User: The target is a ferredoxin from Halobacteroidaceae.

Target sequence: MNDNSNSSIFTFNVCSGIKRNCPNVILDAEELKHKLKEIITAEDLSSYLIDGHKGRILPHFKFRIGIAGCPNGCSRPQVMDLSLLARIRPKVEGENCISCGKCVDACKETAIKLNDDKIPVVNYERCFLCGDCIKSCPVNSIIGTKQGWSFAIGGKLGRHPQFAIKLSELMSTEKIMDIFPDLIKFYNQQRKGKEKLALVVNRLGIERIREELL

Starting minibinder: DANERILSELRFLYRRQPYAFIPIFEFFAKYSKLSKEVRKEARRLLKKLKKKVGPGRLNRIRF

Co-folded model of the target and the binder:
Amino acid sequence: MNDNSNSSIFTFNVCSGIKRNCPNVILDAEELKHKLKEIITAEDLSSYLIDGHKGRILPHFKFRIGIAGCPNGCSRPQVMDLSLLARIRPKVEGENCISCGKCVDACKETAIKLNDDKIPVVNYERCFLCGDCIKSCPVNSIIGTKQGWSFAIGGKLGRHPQFAIKLSELMSTEKIMDIFPDLIKFYNQQRKGKEKLALVVNRLGIERIREELL
Amino acid sequence: DANERILSELRFLYRRQPYAFIPIFEFFAKYSKLSKEVRKEARRLLKKLKKKVGPGRLNRIRF
Repeated sequence: MNDNSNSSIFTFNVCSGIKRNCPNVILDAEELKHKLKEIITAEDLSSYLIDGHKGRILPHFKFRIGIAGCPNGCSRPQVMDLSLLARIRPKVEGENCISCGKCVDACKETAIKLNDDKIPVVNYERCFLCGDCIKSCPVNSIIGTKQGWSFAIGGKLGRHPQFAIKLSELMSTEKIMDIFPDLIKFYNQQRKGKEKLALVVNRLGIERIREELL
Repeated sequence: DANERILSELRFLYRRQPYAFIPIFEFFAKYSKLSKEVRKEARRLLKKLKKKVGPGRLNRIRF
């Protein structure tokens, strides 16, 4: 965590998955960080949030962005203002399946069961989109059909800790770049004083915010 | 219900990557004012982790 910039109001907490060759990495969290920093500069997004600060910006006033290259969230995005977790959607092709059950064993969410024909079936309402079943399949009968980021907002620590609340489960990097400036402008327009994004989310409700930004 | 969503998320994080979230479990055990249920669950999860690993190992997995 770097806070040696007195004028910077954005901070990034990014998992080390790419640098450490983590086998769970789905998408490059450092690449996303780089793209967001470019947008912050190009659109002068800091100016919307600084609110007359002179000198050092206190840590609890900073806008915290957490990015992780897989749903495990080692950088702890779930308690940041903006939470971005890479995800991958599995699809069962079936034809090469040997009915070994490795995908069922790999799924910590109990989202996969074998049907009467001994072919795995995914319950997408329970699925965490982590890709463990894809990696566990020895015959490529389960493939990843779509990759993206969960996009959640309003996490915080302090006296009233709160997990970020999902706006979208599987959002493209391009869409994130489109809506991120709008999120910052919306937050600035809706906040009362220097309140954290979590309070804005709690007051307005996630459904209204989803309709406004998405 | 807000309490149910928080409890579900705590249990979810415990299943996926409990060691990375020890500081969050500690926070929710101490500083949550939402309910006694949330504080109790966070403490329960921490107790289970301490039984699985020694104190030295817990200190090394913090980042």

All structures and binding outcomes here come from computation, not measurement.

The first trial is R16N/Y31N. In the binder's first helix, R16 forms a salt bridge with the target's D132, hydrogen-bonds to N72 and rests on C130, near the like-charged K108. Binder loop residue Y31 grazes the target's R159 and P161. What happens?

Reply: The pair is expected to hurt, and no reliable bound pose emerges. Asparagine lacks arginine's reach and charge, which may matter, but either replacement could be responsible. The starting design remains the current lead.

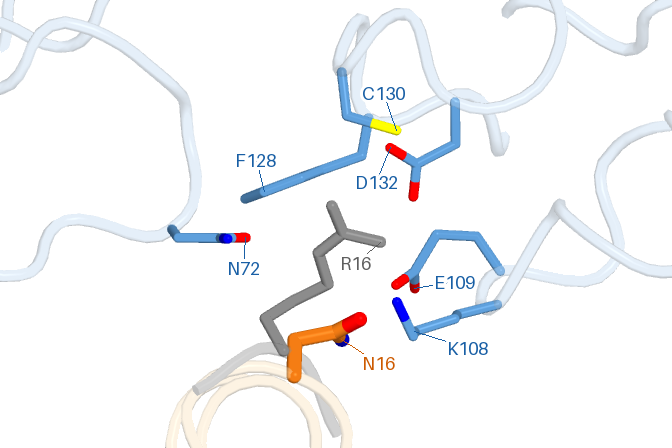
R16N is overlaid on the earlier pose, with the old side chain gray, the new one orange, and target residues including N72, C130 and D132 blue. Throughout, dashed lines are the polar contacts of just the one model drawn; the description keeps to bonds found in a majority of the models.

User: What about L10V/R15K, both in the first helix? L10 lies against the target's F163, and R15 pairs with its E109.

Reply: Predicted affinity holds about steady, so neither is kept. V10 only brushes F163, while K15 retains the salt bridge and hydrogen-bonds to the target's K108 backbone. Preserving hydrophobic character and positive charge probably makes the pair tolerable.

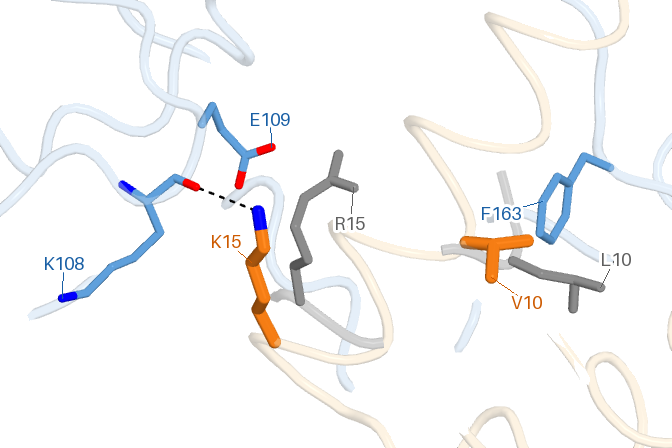
L10V/R15K is shown with target residues K108, E109 and F163.

User: Suppose R15K comes with K33Q instead. R15 has that bridge to E109, and binder loop residue K33 touches the target's H160, close to the positive R159.

Reply: Predicted affinity decreases, with no dependable pose. R15K was tolerated in the previous pair, so suspicion falls on K33Q, though it is not isolated. Removing a like charge evidently guarantees no gain.

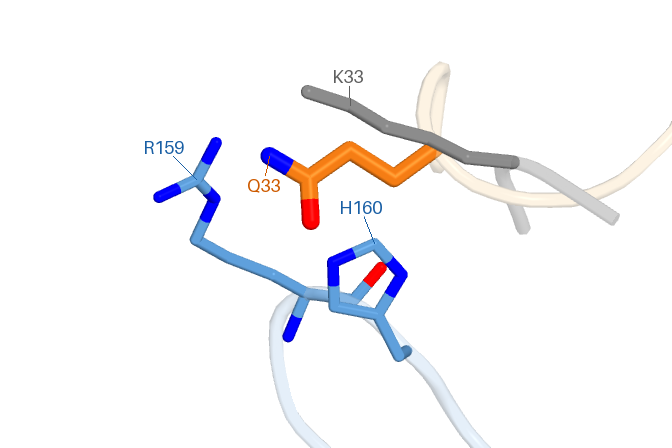
K33Q is overlaid on the earlier pose beside the target's R159 and H160.

User: How does L10E fare alone, replacing the leucine against the target's F163?

Reply: It is expected to hurt, and the binder cannot be placed with confidence. A carboxylate is probably a poor partner for that aromatic face.

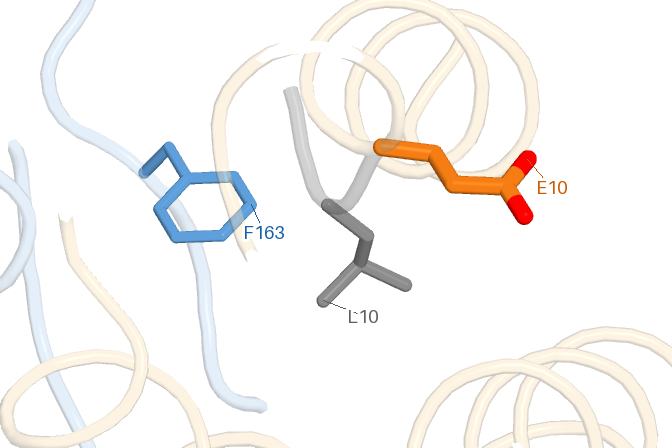
L10E is overlaid on the earlier pose next to the target's F163.

User: In the binder's second helix, F28 sits against the target's P161 and F163. What does F28V do?

Reply: Predicted affinity decreases, and the pose becomes uncertain. Valine is still hydrophobic, but likely too small to cover the surface that the ring spans.

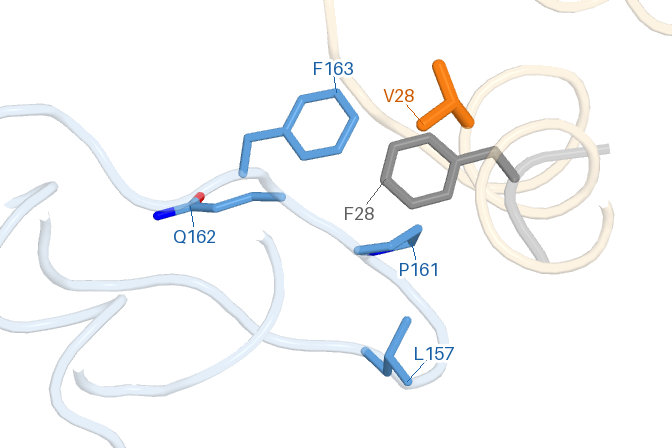
F28V appears with target residues L157, P161, Q162 and F163.

User: And R16A/F28M? R16 reaches the target's N72, C130 and D132, while F28 contacts its P161 and F163.

Reply: Together they are expected to hurt, leaving no trustworthy pose. Alanine cannot make arginine's polar contacts, and methionine lacks a flat ring. Either loss could explain it.

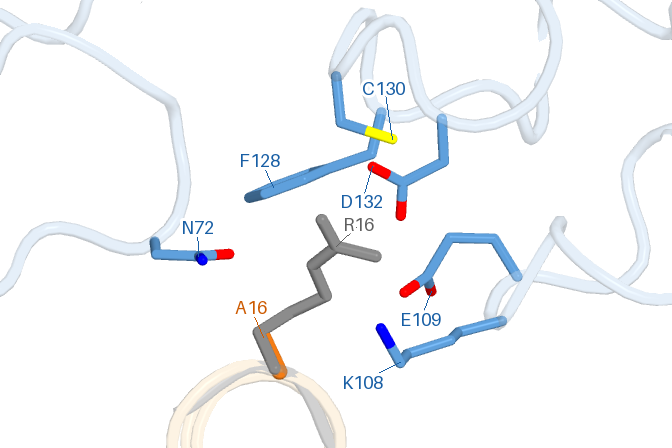
R16A is overlaid on the earlier pose among target residues including N72, C130 and D132.

User: What if the leucine against the target's F163 becomes a neutral amide, with L10Q?

Reply: Predicted affinity decreases, again without a convincing pose. Since glutamine and glutamate both fare badly, the trouble seems to be polarity rather than charge alone.

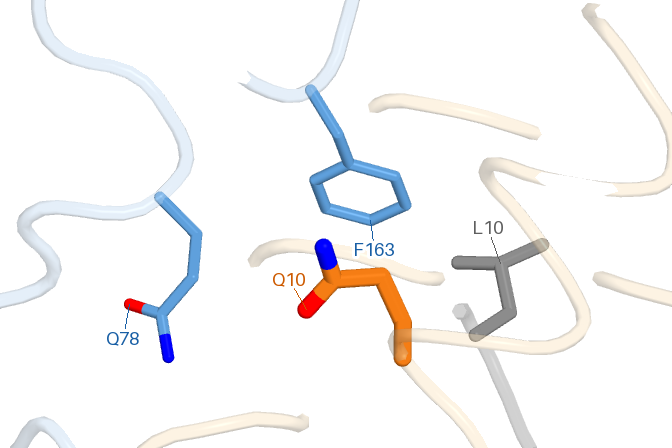
L10Q is overlaid on the earlier pose near the target's Q78 and F163.

User: Take F21Q. This second-helix phenylalanine rests on the target's G73, R76 and Q78.

Reply: Predicted affinity increases greatly, and this becomes the current lead. Q21 hydrogen-bonds to the backbone of the target's N72 and G73 while still touching R76. Contact with the target's C74 passes from binder Q17 to A20. The loop's available backbone groups probably suit an amide better than a ring that cannot hydrogen-bond to them.

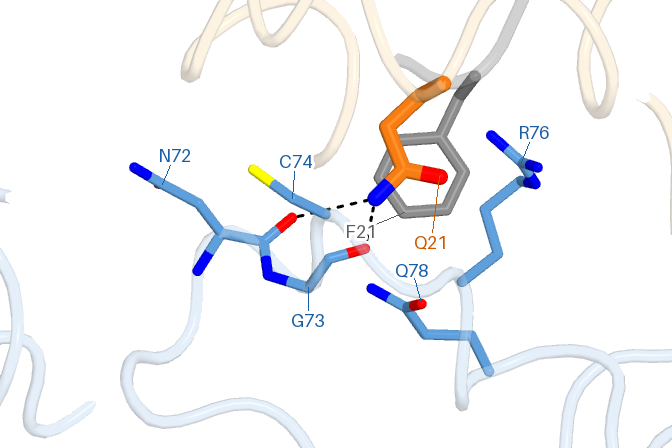
F21Q is shown with the target's N72, G73, C74, R76 and Q78.

User: From there, what does Q21E do to the residue bonded to the target's N72 and G73 backbone?

Reply: It is expected to hurt badly, so Q21 stays. E21 makes only glancing contact with the target's N72, G73 and Q78. Glutamate has nearly the same shape but cannot donate a hydrogen bond, suggesting that the amide's donor is important. The target's nearby positive R76 does not rescue it.

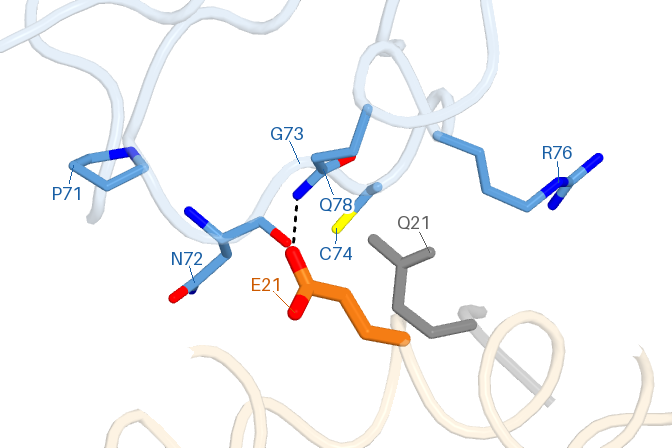
Q21E appears among target residues including N72, G73, R76 and Q78.

User: How about Y31A/S32G in the binder's loop? In the current lead, Y31 skims the target's G158 and R159, and S32 contacts its P161.

Reply: The pair is expected to help, and both replacements carry forward. A31 now sits on P161, while G32 has no consistent target contact. Binder K33 loses its contacts with the target's R159, including a backbone hydrogen bond and the close approach of like charges. A trimmer, more flexible loop may settle better, though the credit cannot be divided.

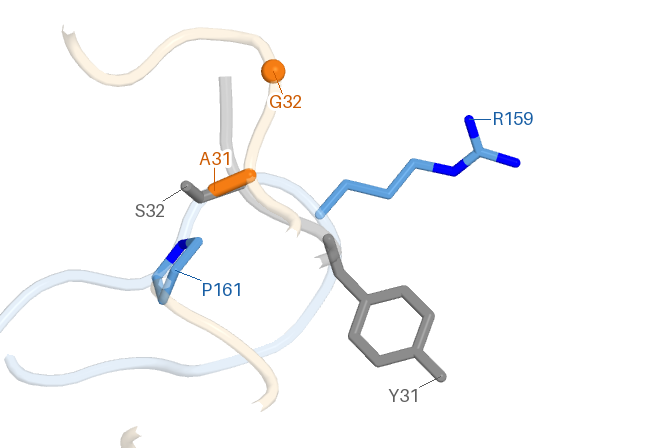
Y31A/S32G is shown by the target's R159 and P161, with the old binder overlaid on the new pose.

User: What does L10D do in this background, where L10 still leans on the target's F163?

Reply: Predicted affinity decreases sharply, and no credible pose remains. Aspartate is both short and charged. Together with the glutamate and glutamine results, this points to a need for nonpolar contact here.

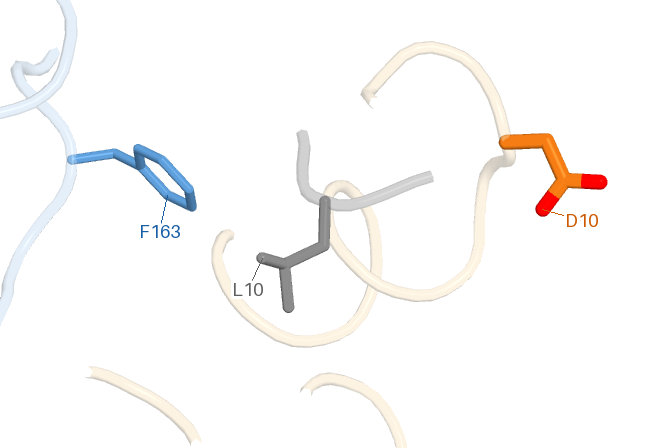
L10D is overlaid on the earlier pose beside the target's F163.

User: Consider F12H/R16H in the first helix. F12 touches the target's P71, E109 and F128, and R16 engages its N72, C130 and D132.

Reply: Predicted affinity is essentially unchanged, and the current lead stands. Both histidines hydrogen-bond to the target's E109, with H12 also on its F128 and H16 against its K108. These contacts may offset the losses, so the D132 salt bridge appears dispensable in this combination.

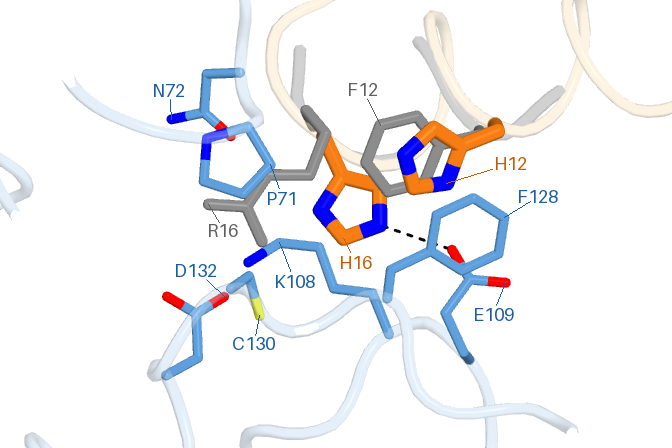
F12H/R16H appears with target residues including N72, K108, E109, F128 and D132.

User: What of E9N/F28I? First-helix E9 lies on the target's F163, and F28 now spans its P161, Q162 and F163.

Reply: These are expected to hurt considerably. N9 keeps the F163 contact, but I28 reaches only P161. That makes the missing ring the likelier cause, consistent with F28V, although E9N may contribute.

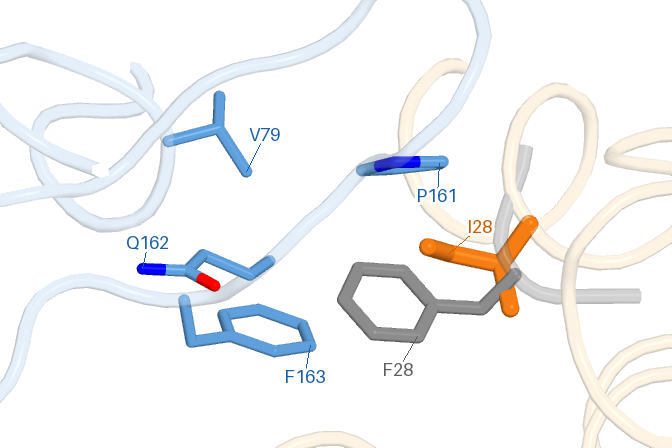
F28I is shown with the target's V79, P161, Q162 and F163.

User: Now F27A/L34Q. Second-helix F27 contacts the target's L157, G158 and P161, and binder loop residue L34 just brushes that proline.

Reply: Predicted affinity increases, making this the current lead. A27 still touches L157 and P161, and Q34 hydrogen-bonds to the P161 backbone. Binder Q17 gains contact with the target's N72 and C74, while Q21 loses its contacts with the target's R76 and Q78. The new hydrogen bond or the reduced bulk could be behind the gain, since neither replacement is tested alone.

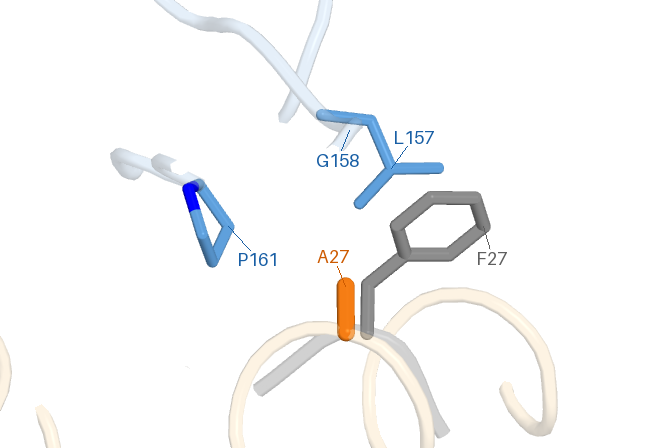
F27A appears beside the target's L157, G158 and P161.

User: How does F12R fare, replacing the ring against the target's P71, E109 and F128?

Reply: It is expected to make little difference and is not kept. R12 forms a salt bridge with E109 and stays on F128, and binder R16 picks up both partners too. As with histidine, a polar interaction may compensate for lost packing.

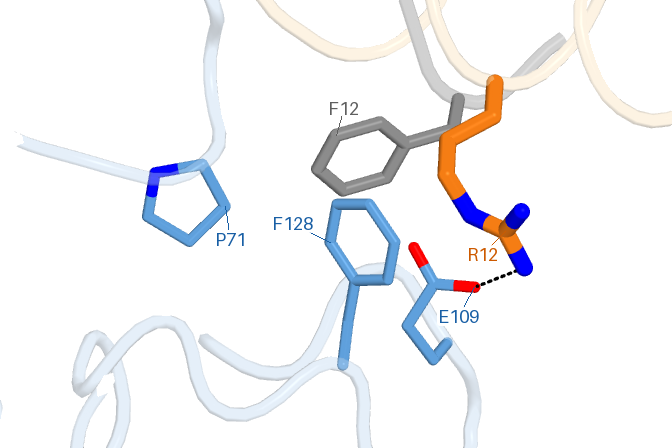
F12R is shown with the target's P71, E109 and F128.

User: And R16M/F63E? R16 still contacts the target's N72, C130 and D132, while F63, at the binder's C-terminus, rests on the target's R76.

Reply: Predicted affinity decreases. M16 merely touches N72, and E63 forms no lasting target contact despite R76's opposite charge. Unlike histidine, methionine offers no substitute hydrogen bond, which may be costly, but losing F63's ring could matter too.

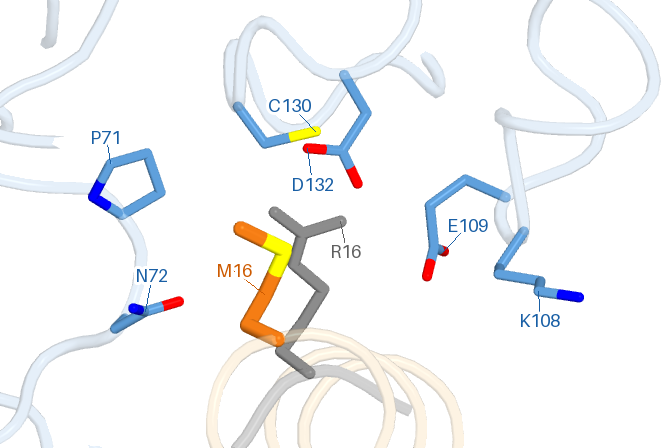
R16M appears among target residues including N72, C130 and D132.

User: What about A20R/A27G in the second helix? A20 touches the target's C74 and hydrogen-bonds through its backbone to R76, and A27 meets the target's L157 and P161.

Reply: The combination is expected to hurt, so the current lead stays. R20 preserves both interactions, but G27 hardly reaches its partners, and binder Q17 loses the target's N72 and C74. Glycine may remove useful packing and loosen the helix, or arginine may crowd its neighbors.

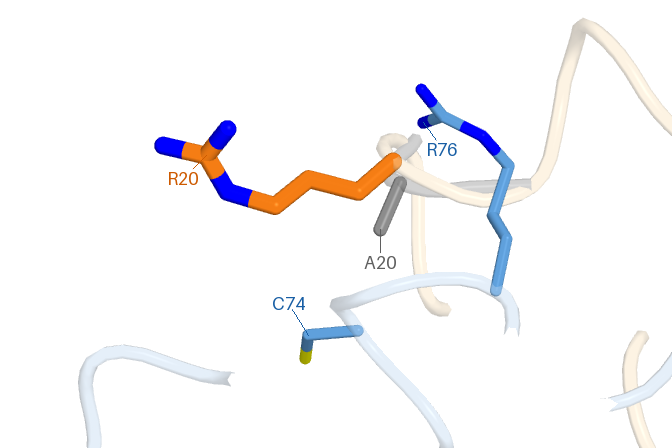
A20R is shown with the target's C74 and R76.

User: Which design comes out best, and what does this target want?

Reply: The best carries F21Q/F27A/Y31A/S32G/L34Q, with a confidently modelled interface and a large increase in predicted affinity over the start.

Final sequence: DANERILSELRFLYRRQPYAQIPIFEAFAKAGKQSKEVRKEARRLLKKLKKKVGPGRLNRIRF

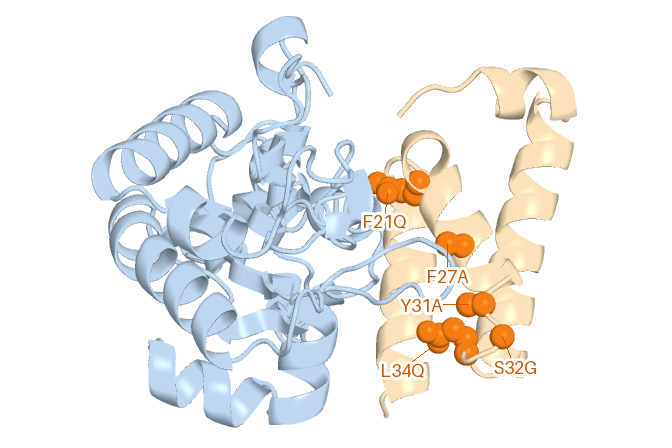
The whole final complex shows the target in pale blue and the binder in pale orange, with side chains that differ from the start as orange spheres.

The predictions favor hydrophobic cover for the target's F163, which binder I6, L10, L13, I24 and F28 surround. Position 10 prefers a nonpolar side chain, and position 28 does best with its aromatic ring. At binder position 21, they favor a neutral amide that can hydrogen-bond to the target's N72 and G73 backbone, the clearest gain from a single replacement.

Near the target's P161, they favor small binder residues at 27, 31 and 32 and glutamine at 34, though that evidence comes from pairs. The target's patch around E109, F128 and D132 is more accommodating. Binder position 12 accepts phenylalanine or arginine and, in paired trials, 12 and 16 accept histidine and 15 accepts lysine, each retaining some polar or packing contact.

The predictions argue against polar residues at binder position 10, glutamate at 21 and smaller aliphatic residues at 28. More tentatively, they discourage stripping position 16 of its polar contacts, replacing K33 with glutamine, or combining arginine at 20 with glycine at 27.